Student: The site on this target, an ACT domain-containing protein from Paludibaculum, includes the chain's only tryptophan, set in a strand beside other aromatic residues.

The target is MAEIVTYFSLTVANKPGEGAKLLTSLKDAGINMLAFWGYPVKGKKAQLDIAPTDPKAFTKAAKKLGLEVSAKQSSLYVAGADQPGTVAESLAKLAAAGISVRAAQALSTGDGKFAVLIQVADDDVKKAKKALK

The starting minibinder is SIAIFFFLFDEPKEAKPLKNPIGFSFQAVEDDDGKTTYYLAAINKDGEISYYASESKAEMKEAMKKIFAASGLFSVKDILDVFFN

Backbone model:
């Protein structure tokens, strides 16, 4: 069953240690994360996307730390048994509903479980959740 | 909880097959001029990372085929249809 989870974007310098420094600051502030991911962007920077388990606690901590974070964003979250085709089945349901996928992150958790996060346009989030039932 | 983490410090140059990948991250990133760059990173349980970036859909489709060619966890055909149809 797919859930909608909240994530936020930040920009950091794209150099060794910058992401780790940020995540350590959030950990020290007591922030738990469901997931995070990052990629390069223009200007020798990297974008970090962070899905905290408690969005309100995250935004409060980010403000105290002086971090500039995006407005809240939504991602689909699907977790289940770690078996071949699970990610593909989720993505195929979205294609059948005519929904474009902008990004996805998937990981096997090593205990027979698998999880995937899927980013779609804001206007497609509710439709995507319905299609992933 | 899941922590999926990929930082790219060097320009990705070549998609290399990855033995037994356990995770991936994919983004289609559009800049202010409407130009899209596709980013793919994959990791196995030994911590080996294969990553690739391209402005070409066709090149990224081929990179996904190469990186996941021997994967038992990911159905490359179905993934490609979703991202690039």
């Amino acid at each position: 069953m797919a859930e909608i989870v909240t994530y936020f974007s930040l920009t950091v310098a794209n150099k060794p240690g910058e992401g780790a420094k940020l995540l350590t600051s959030l950990k020290d502030a007591g922030i738990n994360m469901l997931a995070f991911w990052g990629y390069p962007v223009k200007g020798k920077k990297a974008q970090l996307d962070i899905a905290p388990t408690d969005p309100k606690a995250f935004t409060k901590a980010a403000k105290k730390l002086g971090l500039e974070v995006s407005a809240k964003q939504s991602s689909l979250y699907v977790a289940g048994a770690d078996q071949p085709g699970t990610v593909a089945e989720s993505l195929a349901k979205l294609a059948a509903a005519g929904i474009s996928v902008r990004a996805a992150q998937a990981l096997s958790t090593g205990d027979g479980k698998f999880a995937v996060l899927i980013q779609v346009a804001d206007d497609d989030v509710k439709k995507a959740k319905k299609a992933l039932k | 909880s899941i922590a999926i983490f990929f930082f790219l410090f060097d320009e990705p140059k070549e998609a290399k097959p990855l033995k037994n990948p356990i995770g991936f991250s994919f983004q289609a990133v559009e800049d202010d001029d409407g130009k899209t760059t596709y980013y793919l990173a994959a990791i196995n349980k030994d911590g080996e990372i294969s990553y690739y970036a391209s402005e070409s859909k066709a090149e990224m489709k081929e990179a996904m085929k190469k990186i996941f060619a021997a994967s038992g966890l990911f159905s490359v055909k179905d993934i490609l249809d979703v991202f690039f149809n």

How do they meet?

Tutor: The binder's N-terminal loop lies along the strand bearing the target's Trp37. Its first strand pairs with the target's Arg102 to Ser108, and its second helix rests near the target's Leu91. All structures and outcomes here are computed, with no affinity measurements behind them.

Student: Is the first substitution, I2T, deleterious to binding?

Tutor: No, it is predicted to be neutral. Binder Ile2 touches the target's Leu107, Thr109 and Ala115 and forms a backbone hydrogen bond with Leu34. Threonine keeps only the Thr109 and Ala115 contacts, but binder Ile4 gains packing nearby, which may compensate. The starting design remains the parent sequence.

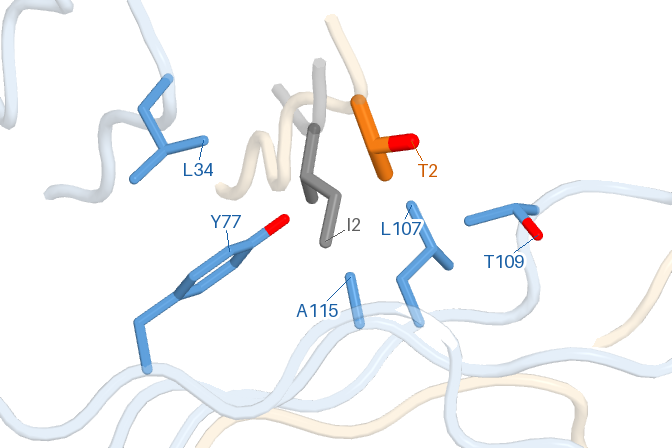
I2T near target Leu34, Leu107, Thr109 and Ala115, with the old side chain gray, the new one orange and target residues blue. Here and below, any dashes link polar atoms that lie close in one sampled model; the description keeps to bonds found in a majority of the models.

Student: Is binding worse or better with F24Q and I79L together?

Tutor: Worse, in the prediction. Binder Phe24 covers the target's Val87, Ala104 and Ala106. Glutamine keeps the strand pairing and adds a hydrogen bond to the Ala104 backbone, but gives up that nonpolar packing. Position 79 hardly reaches the target either way, so I suspect the lost ring, though the pair cannot be separated.

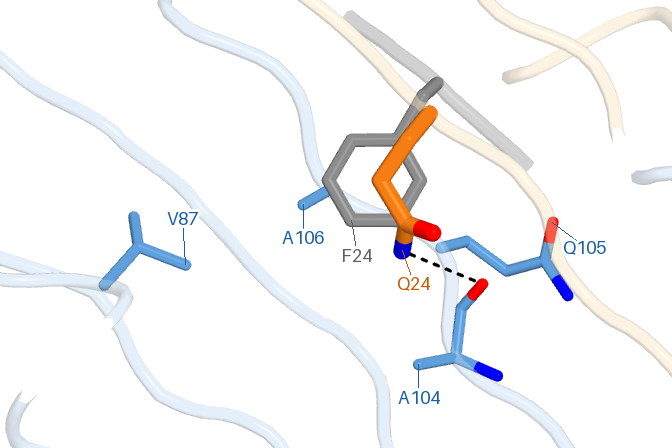
F24Q beside target Val87, Ala104, Gln105 and Ala106.

Student: Would you classify I4V as affinity-enhancing, affinity-reducing or neutral?

Tutor: Neutral, as modelled. Binder Ile4 makes backbone hydrogen bonds with the target's Phe36 and Trp37 and packs against Gln105, Ala106, Leu107 and Leu117. Valine only grazes the target, around Leu34 to Phe36 and Leu107. The contacts do not explain why this costs so little.

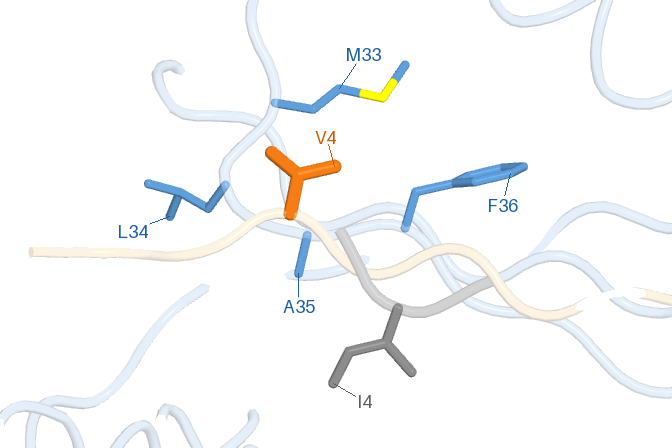
I4V near target Met33 to Phe36, with the old binder laid onto the new pose.

Student: How do S25A and V29A affect recognition of the target?

Tutor: Predicted recognition improves, and this becomes the parent sequence. Binder residue 25 brushes the target's Ala104 and Gln105 before and after, and residue 29 still leans on the target's Tyr39. The binder's own Tyr39 now meets that ring too. Smaller side chains may let the surfaces settle together, but neither substitution can take sole credit.

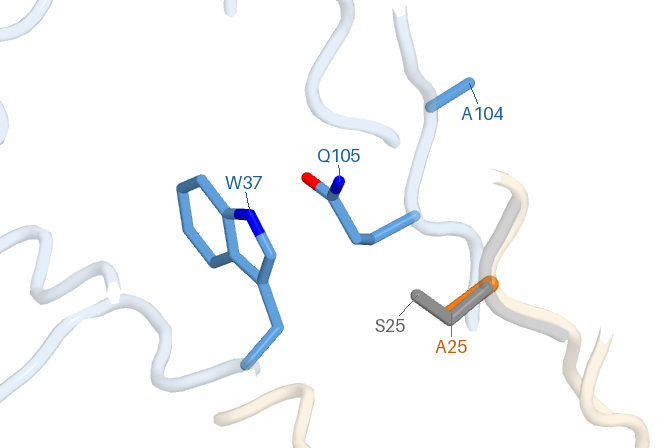
S25A near target Trp37, Ala104 and Gln105.

Student: Does I79M make a better or a worse binder?

Tutor: A better one, by prediction, so it joins the parent sequence. Like isoleucine, methionine only skims the target's Leu91. The gains lie elsewhere: binder Val82 adds packing on target Leu94 and a backbone hydrogen bond with Val101, while binder Tyr39 bonds to the target's Pro40 backbone. Flexible methionine perhaps lets the helix seat differently.

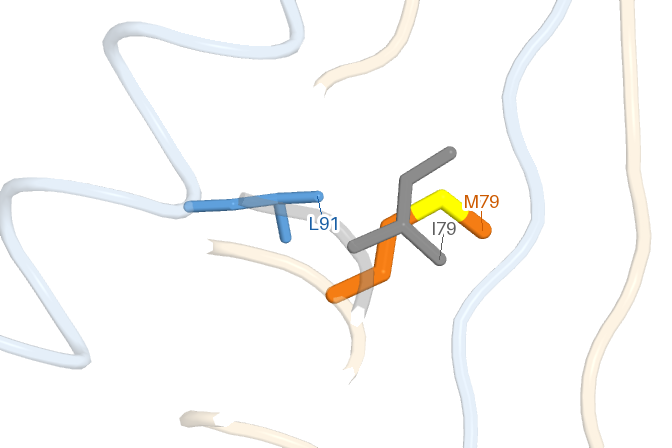
I79M beside target Leu91.

Student: Does F6Q leave the target bound more firmly than the parent sequence does?

Tutor: No, it is expected to bind far less firmly. Binder Phe6 lies against the target's Trp37 and Gly38, whereas glutamine scarcely reaches Phe36. Glycine leaves room for a flat ring beside the tryptophan, and a polar amide is probably a poor replacement. Binder Ile2 and Ile4 also lose some contacts and gain others.

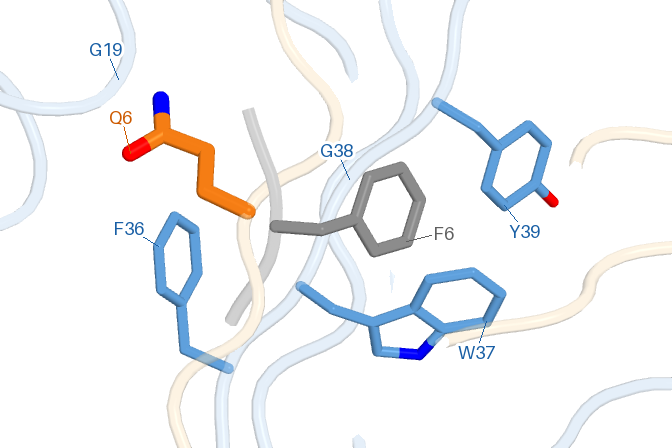
F6Q near target Phe36, Trp37, Gly38 and Tyr39.

Student: Is the combination of I2L and P21I deleterious?

Tutor: Yes, the prediction is deleterious. In this parent sequence, Ile2 nestles among the target's Leu107, Thr109, Lys113, Phe114 and Ala115, while leucine makes only glancing contacts. Binder position 21 has no lasting target contact either way, though removing proline could loosen its loop. Either substitution might be responsible.

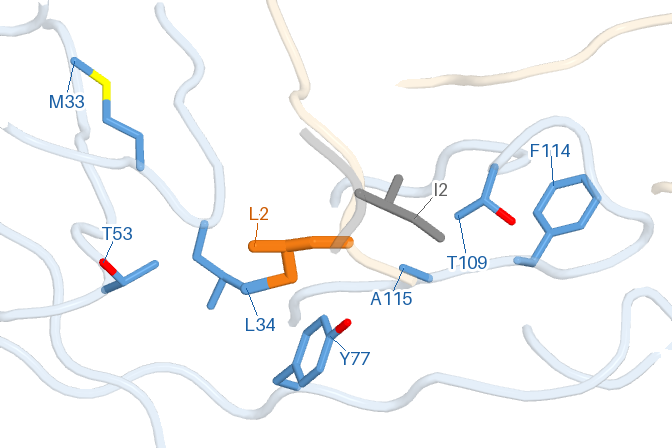
I2L among target Met33, Leu34, Thr109, Phe114 and Ala115.

Student: Is binding worse or better with D31Q?

Tutor: Neither; predicted binding is about unchanged. Binder Asp31 forms a salt bridge with the target's Lys42, and glutamine keeps the packing without the charge. That bridge seems dispensable, as salt bridges exposed to water often are.

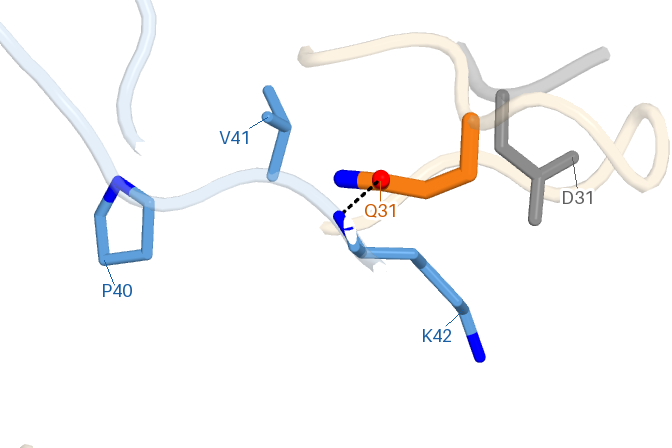
D31Q near target Pro40, Val41 and Lys42.

Student: Is Q27R affinity-enhancing, affinity-reducing or neutral?

Tutor: Affinity-reducing, as computed. Binder Gln27 rests on the target's Tyr39 and Ala103. Arginine retains both and adds packing on Trp37, hydrogen bonds to Tyr39 and Gln119, and a salt bridge with Asp49. Those gains do not explain the result; stripping water from the charged groups may cost more than they return.

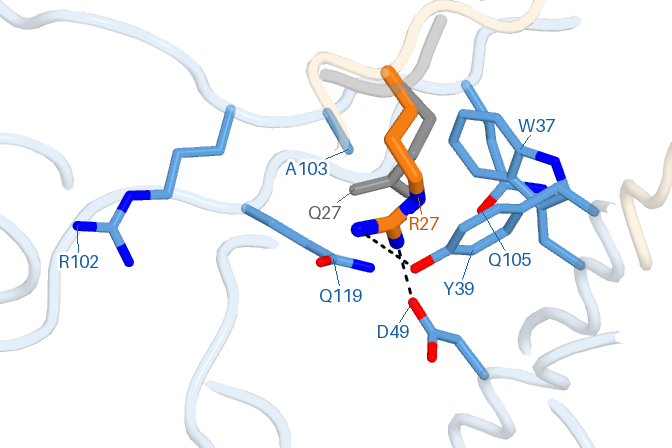
Q27R among target Trp37, Tyr39, Asp49, Ala103 and Gln119.

Student: What do D81R and V82T do to recognition?

Tutor: Modelled recognition looks essentially the same, so the parent sequence stays. Binder Arg81 packs on the target's Ala95, which aspartate hardly touched. Thr82 keeps valine's packing on target Leu91 and Val101 and hydrogen-bonds to the Leu91 backbone, but loses Leu94, Ala95 and the backbone bond with Val101. Threonine's valine-like shape may help, or the substitutions may offset each other.

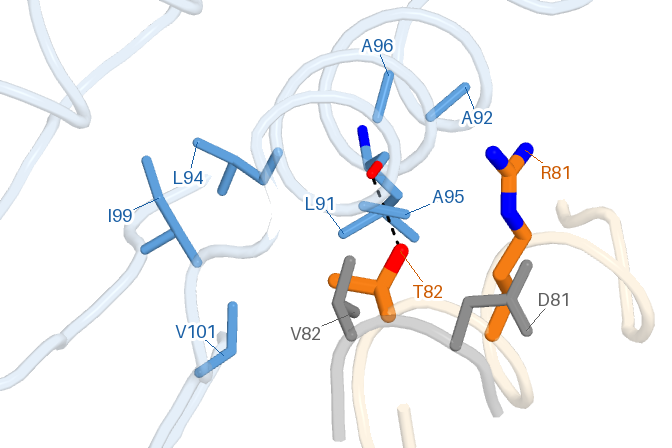
V82T and D81R near target Leu91, Leu94, Ala95 and Val101.

Student: Do D10G and L73K make a better or a worse binder?

Tutor: Neither; it is predicted to stay comparable. Glycine removes binder Asp10's hydrogen bond to the target's Asn14. Lys73, replacing a loosely touching leucine, forms a salt bridge with target Asp82 and packs on Ser108. These polar contacts may cancel, or both may matter little.

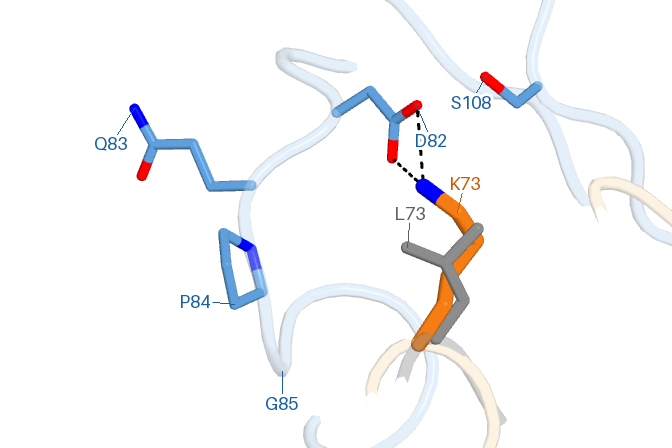
L73K near target Asp82, Pro84, Gly85 and Ser108.

Student: With F6A and F9H, is the target held more firmly?

Tutor: No, less firmly in the prediction. Binder Ala6 is too short to reproduce the ring's packing on target Trp37 and Gly38. Position 9 only brushes the target's Asn14 and Pro40 with either residue. Given F6Q, losing Phe6 is the likelier cause.

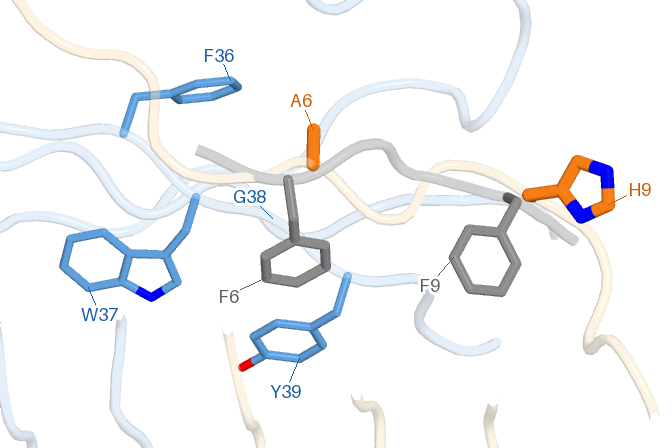
F6A and F9H, shown with target Phe36, Trp37, Gly38 and Tyr39.

Student: Is V82W deleterious to binding?

Tutor: Yes, it is computed to be deleterious. Binder Val82 fits among the target's Leu91, Leu94, Ala95 and Val101. Tryptophan instead lies on Val87, Ala88 and Leu91, and the backbone bond with Val101 disappears. It appears too bulky for valine's niche.

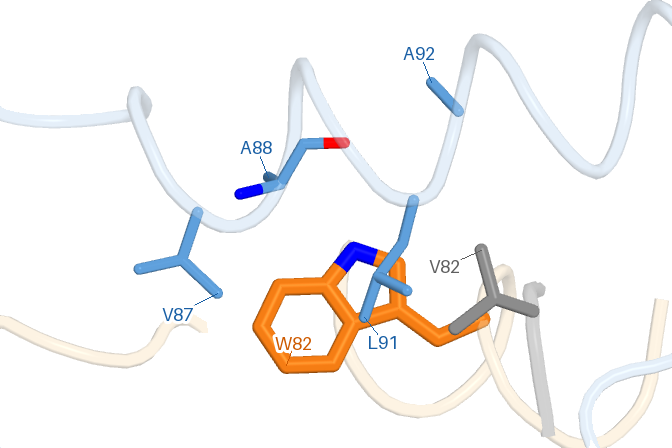
V82W near target Val87, Ala88, Leu91 and Ala92, with the old binder laid onto the new pose.

Student: Is binding worse or better with F24Y and A29I?

Tutor: Far worse, as predicted. Binder Tyr24 retains the target's Ala106 but loses Ala104, and binder Val82 loses its Leu94 contact and Val101 backbone bond. Ile29 still touches the target's Tyr39. A hydroxyl may be unwelcome on the nonpolar patch, or isoleucine may crowd Tyr39; this round cannot distinguish them.

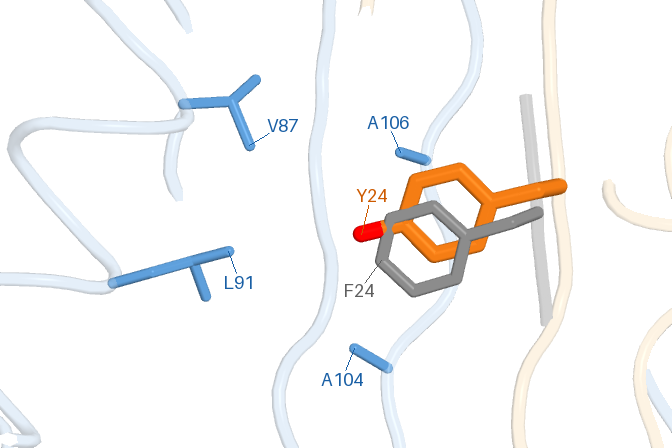
F24Y near target Val87, Leu91, Ala104 and Ala106.

Student: How would you classify the variant with D10Y and F26I?

Tutor: Affinity-reducing, in the prediction. Binder Tyr10 loses the hydrogen bond to target Asn14, while Ile26 keeps phenylalanine's backbone bond with Ala104. Several contacts elsewhere also vanish. Losing the Asn14 bond was tolerated in the round with D10G, so I suspect the added tyrosine or altered packing around residue 26.

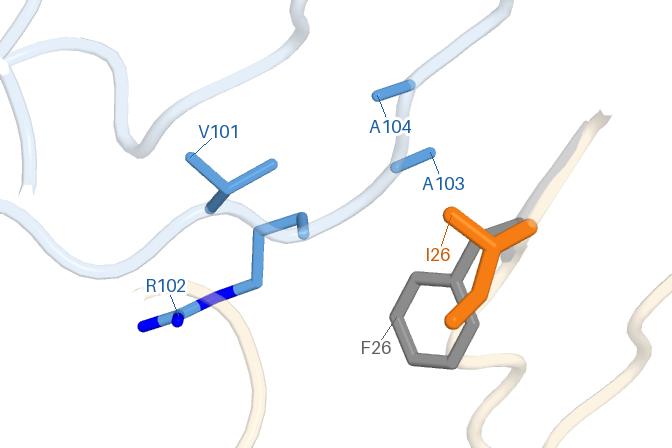
F26I beside target Val101, Arg102, Ala103 and Ala104.

Student: How does V82I affect recognition?

Tutor: Predicted recognition suffers. Of binder Val82's contacts, isoleucine keeps only the target's Leu91, losing Leu94, Ala95 and Val101, backbone bond included. Even one extra carbon seems too much, consistent with tryptophan faring worse and threonine being tolerated.

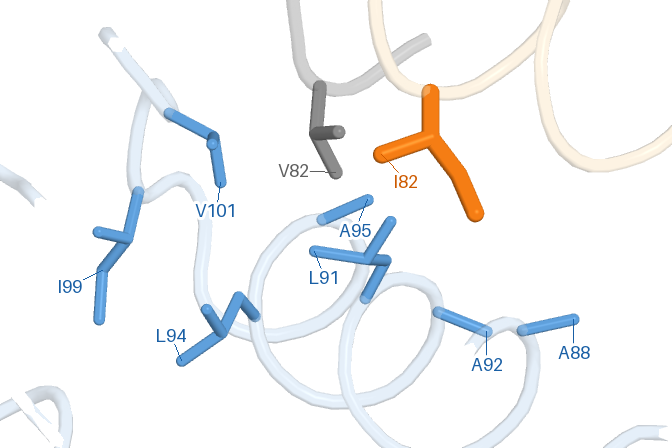
V82I near target Leu91, Leu94, Ala95 and Val101.

Student: Which design is best overall?

Tutor: The parent sequence carrying S25A, V29A and I79M, which is predicted to bind far better than the start, with a confidently modelled interface.

Its sequence is SIAIFFFLFDEPKEAKPLKNPIGFAFQAAEDDDGKTTYYLAAINKDGEISYYASESKAEMKEAMKKIFAASGLFSVKDMLDVFFN

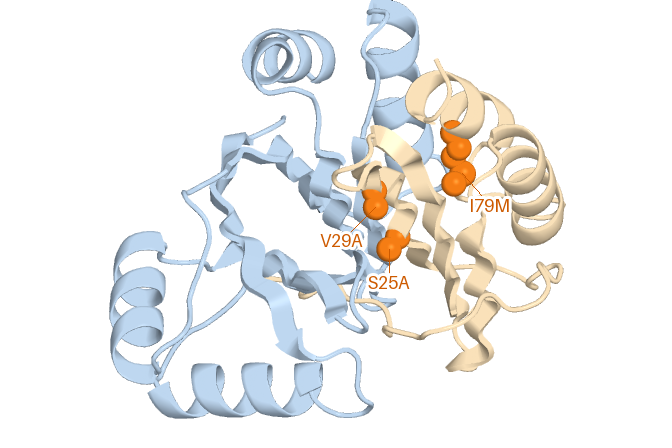
The final complex, with the target pale blue, the binder pale orange and side chains that differ from the start as orange spheres.

Student: So what does this target want from a binder?

Tutor: The predictions favor a binder strand paired with the target's Arg102 to Ser108, flanked by well-fitted nonpolar side chains. Binder Phe6 belongs against target Trp37 and Gly38, and a valine-sized residue at 82 among target Leu91, Leu94, Ala95 and Val101. Phenylalanine also looks preferable at 24, though that evidence comes from paired substitutions. Alanines at 25 and 29 are favored together, as is methionine at 79, probably indirectly.

The starting design tolerates smaller residues at 2 and 4, and the charge at 31 appears optional. The predictions argue against losing the ring at 6, enlarging 82 or placing arginine at 27, however many polar contacts it offers.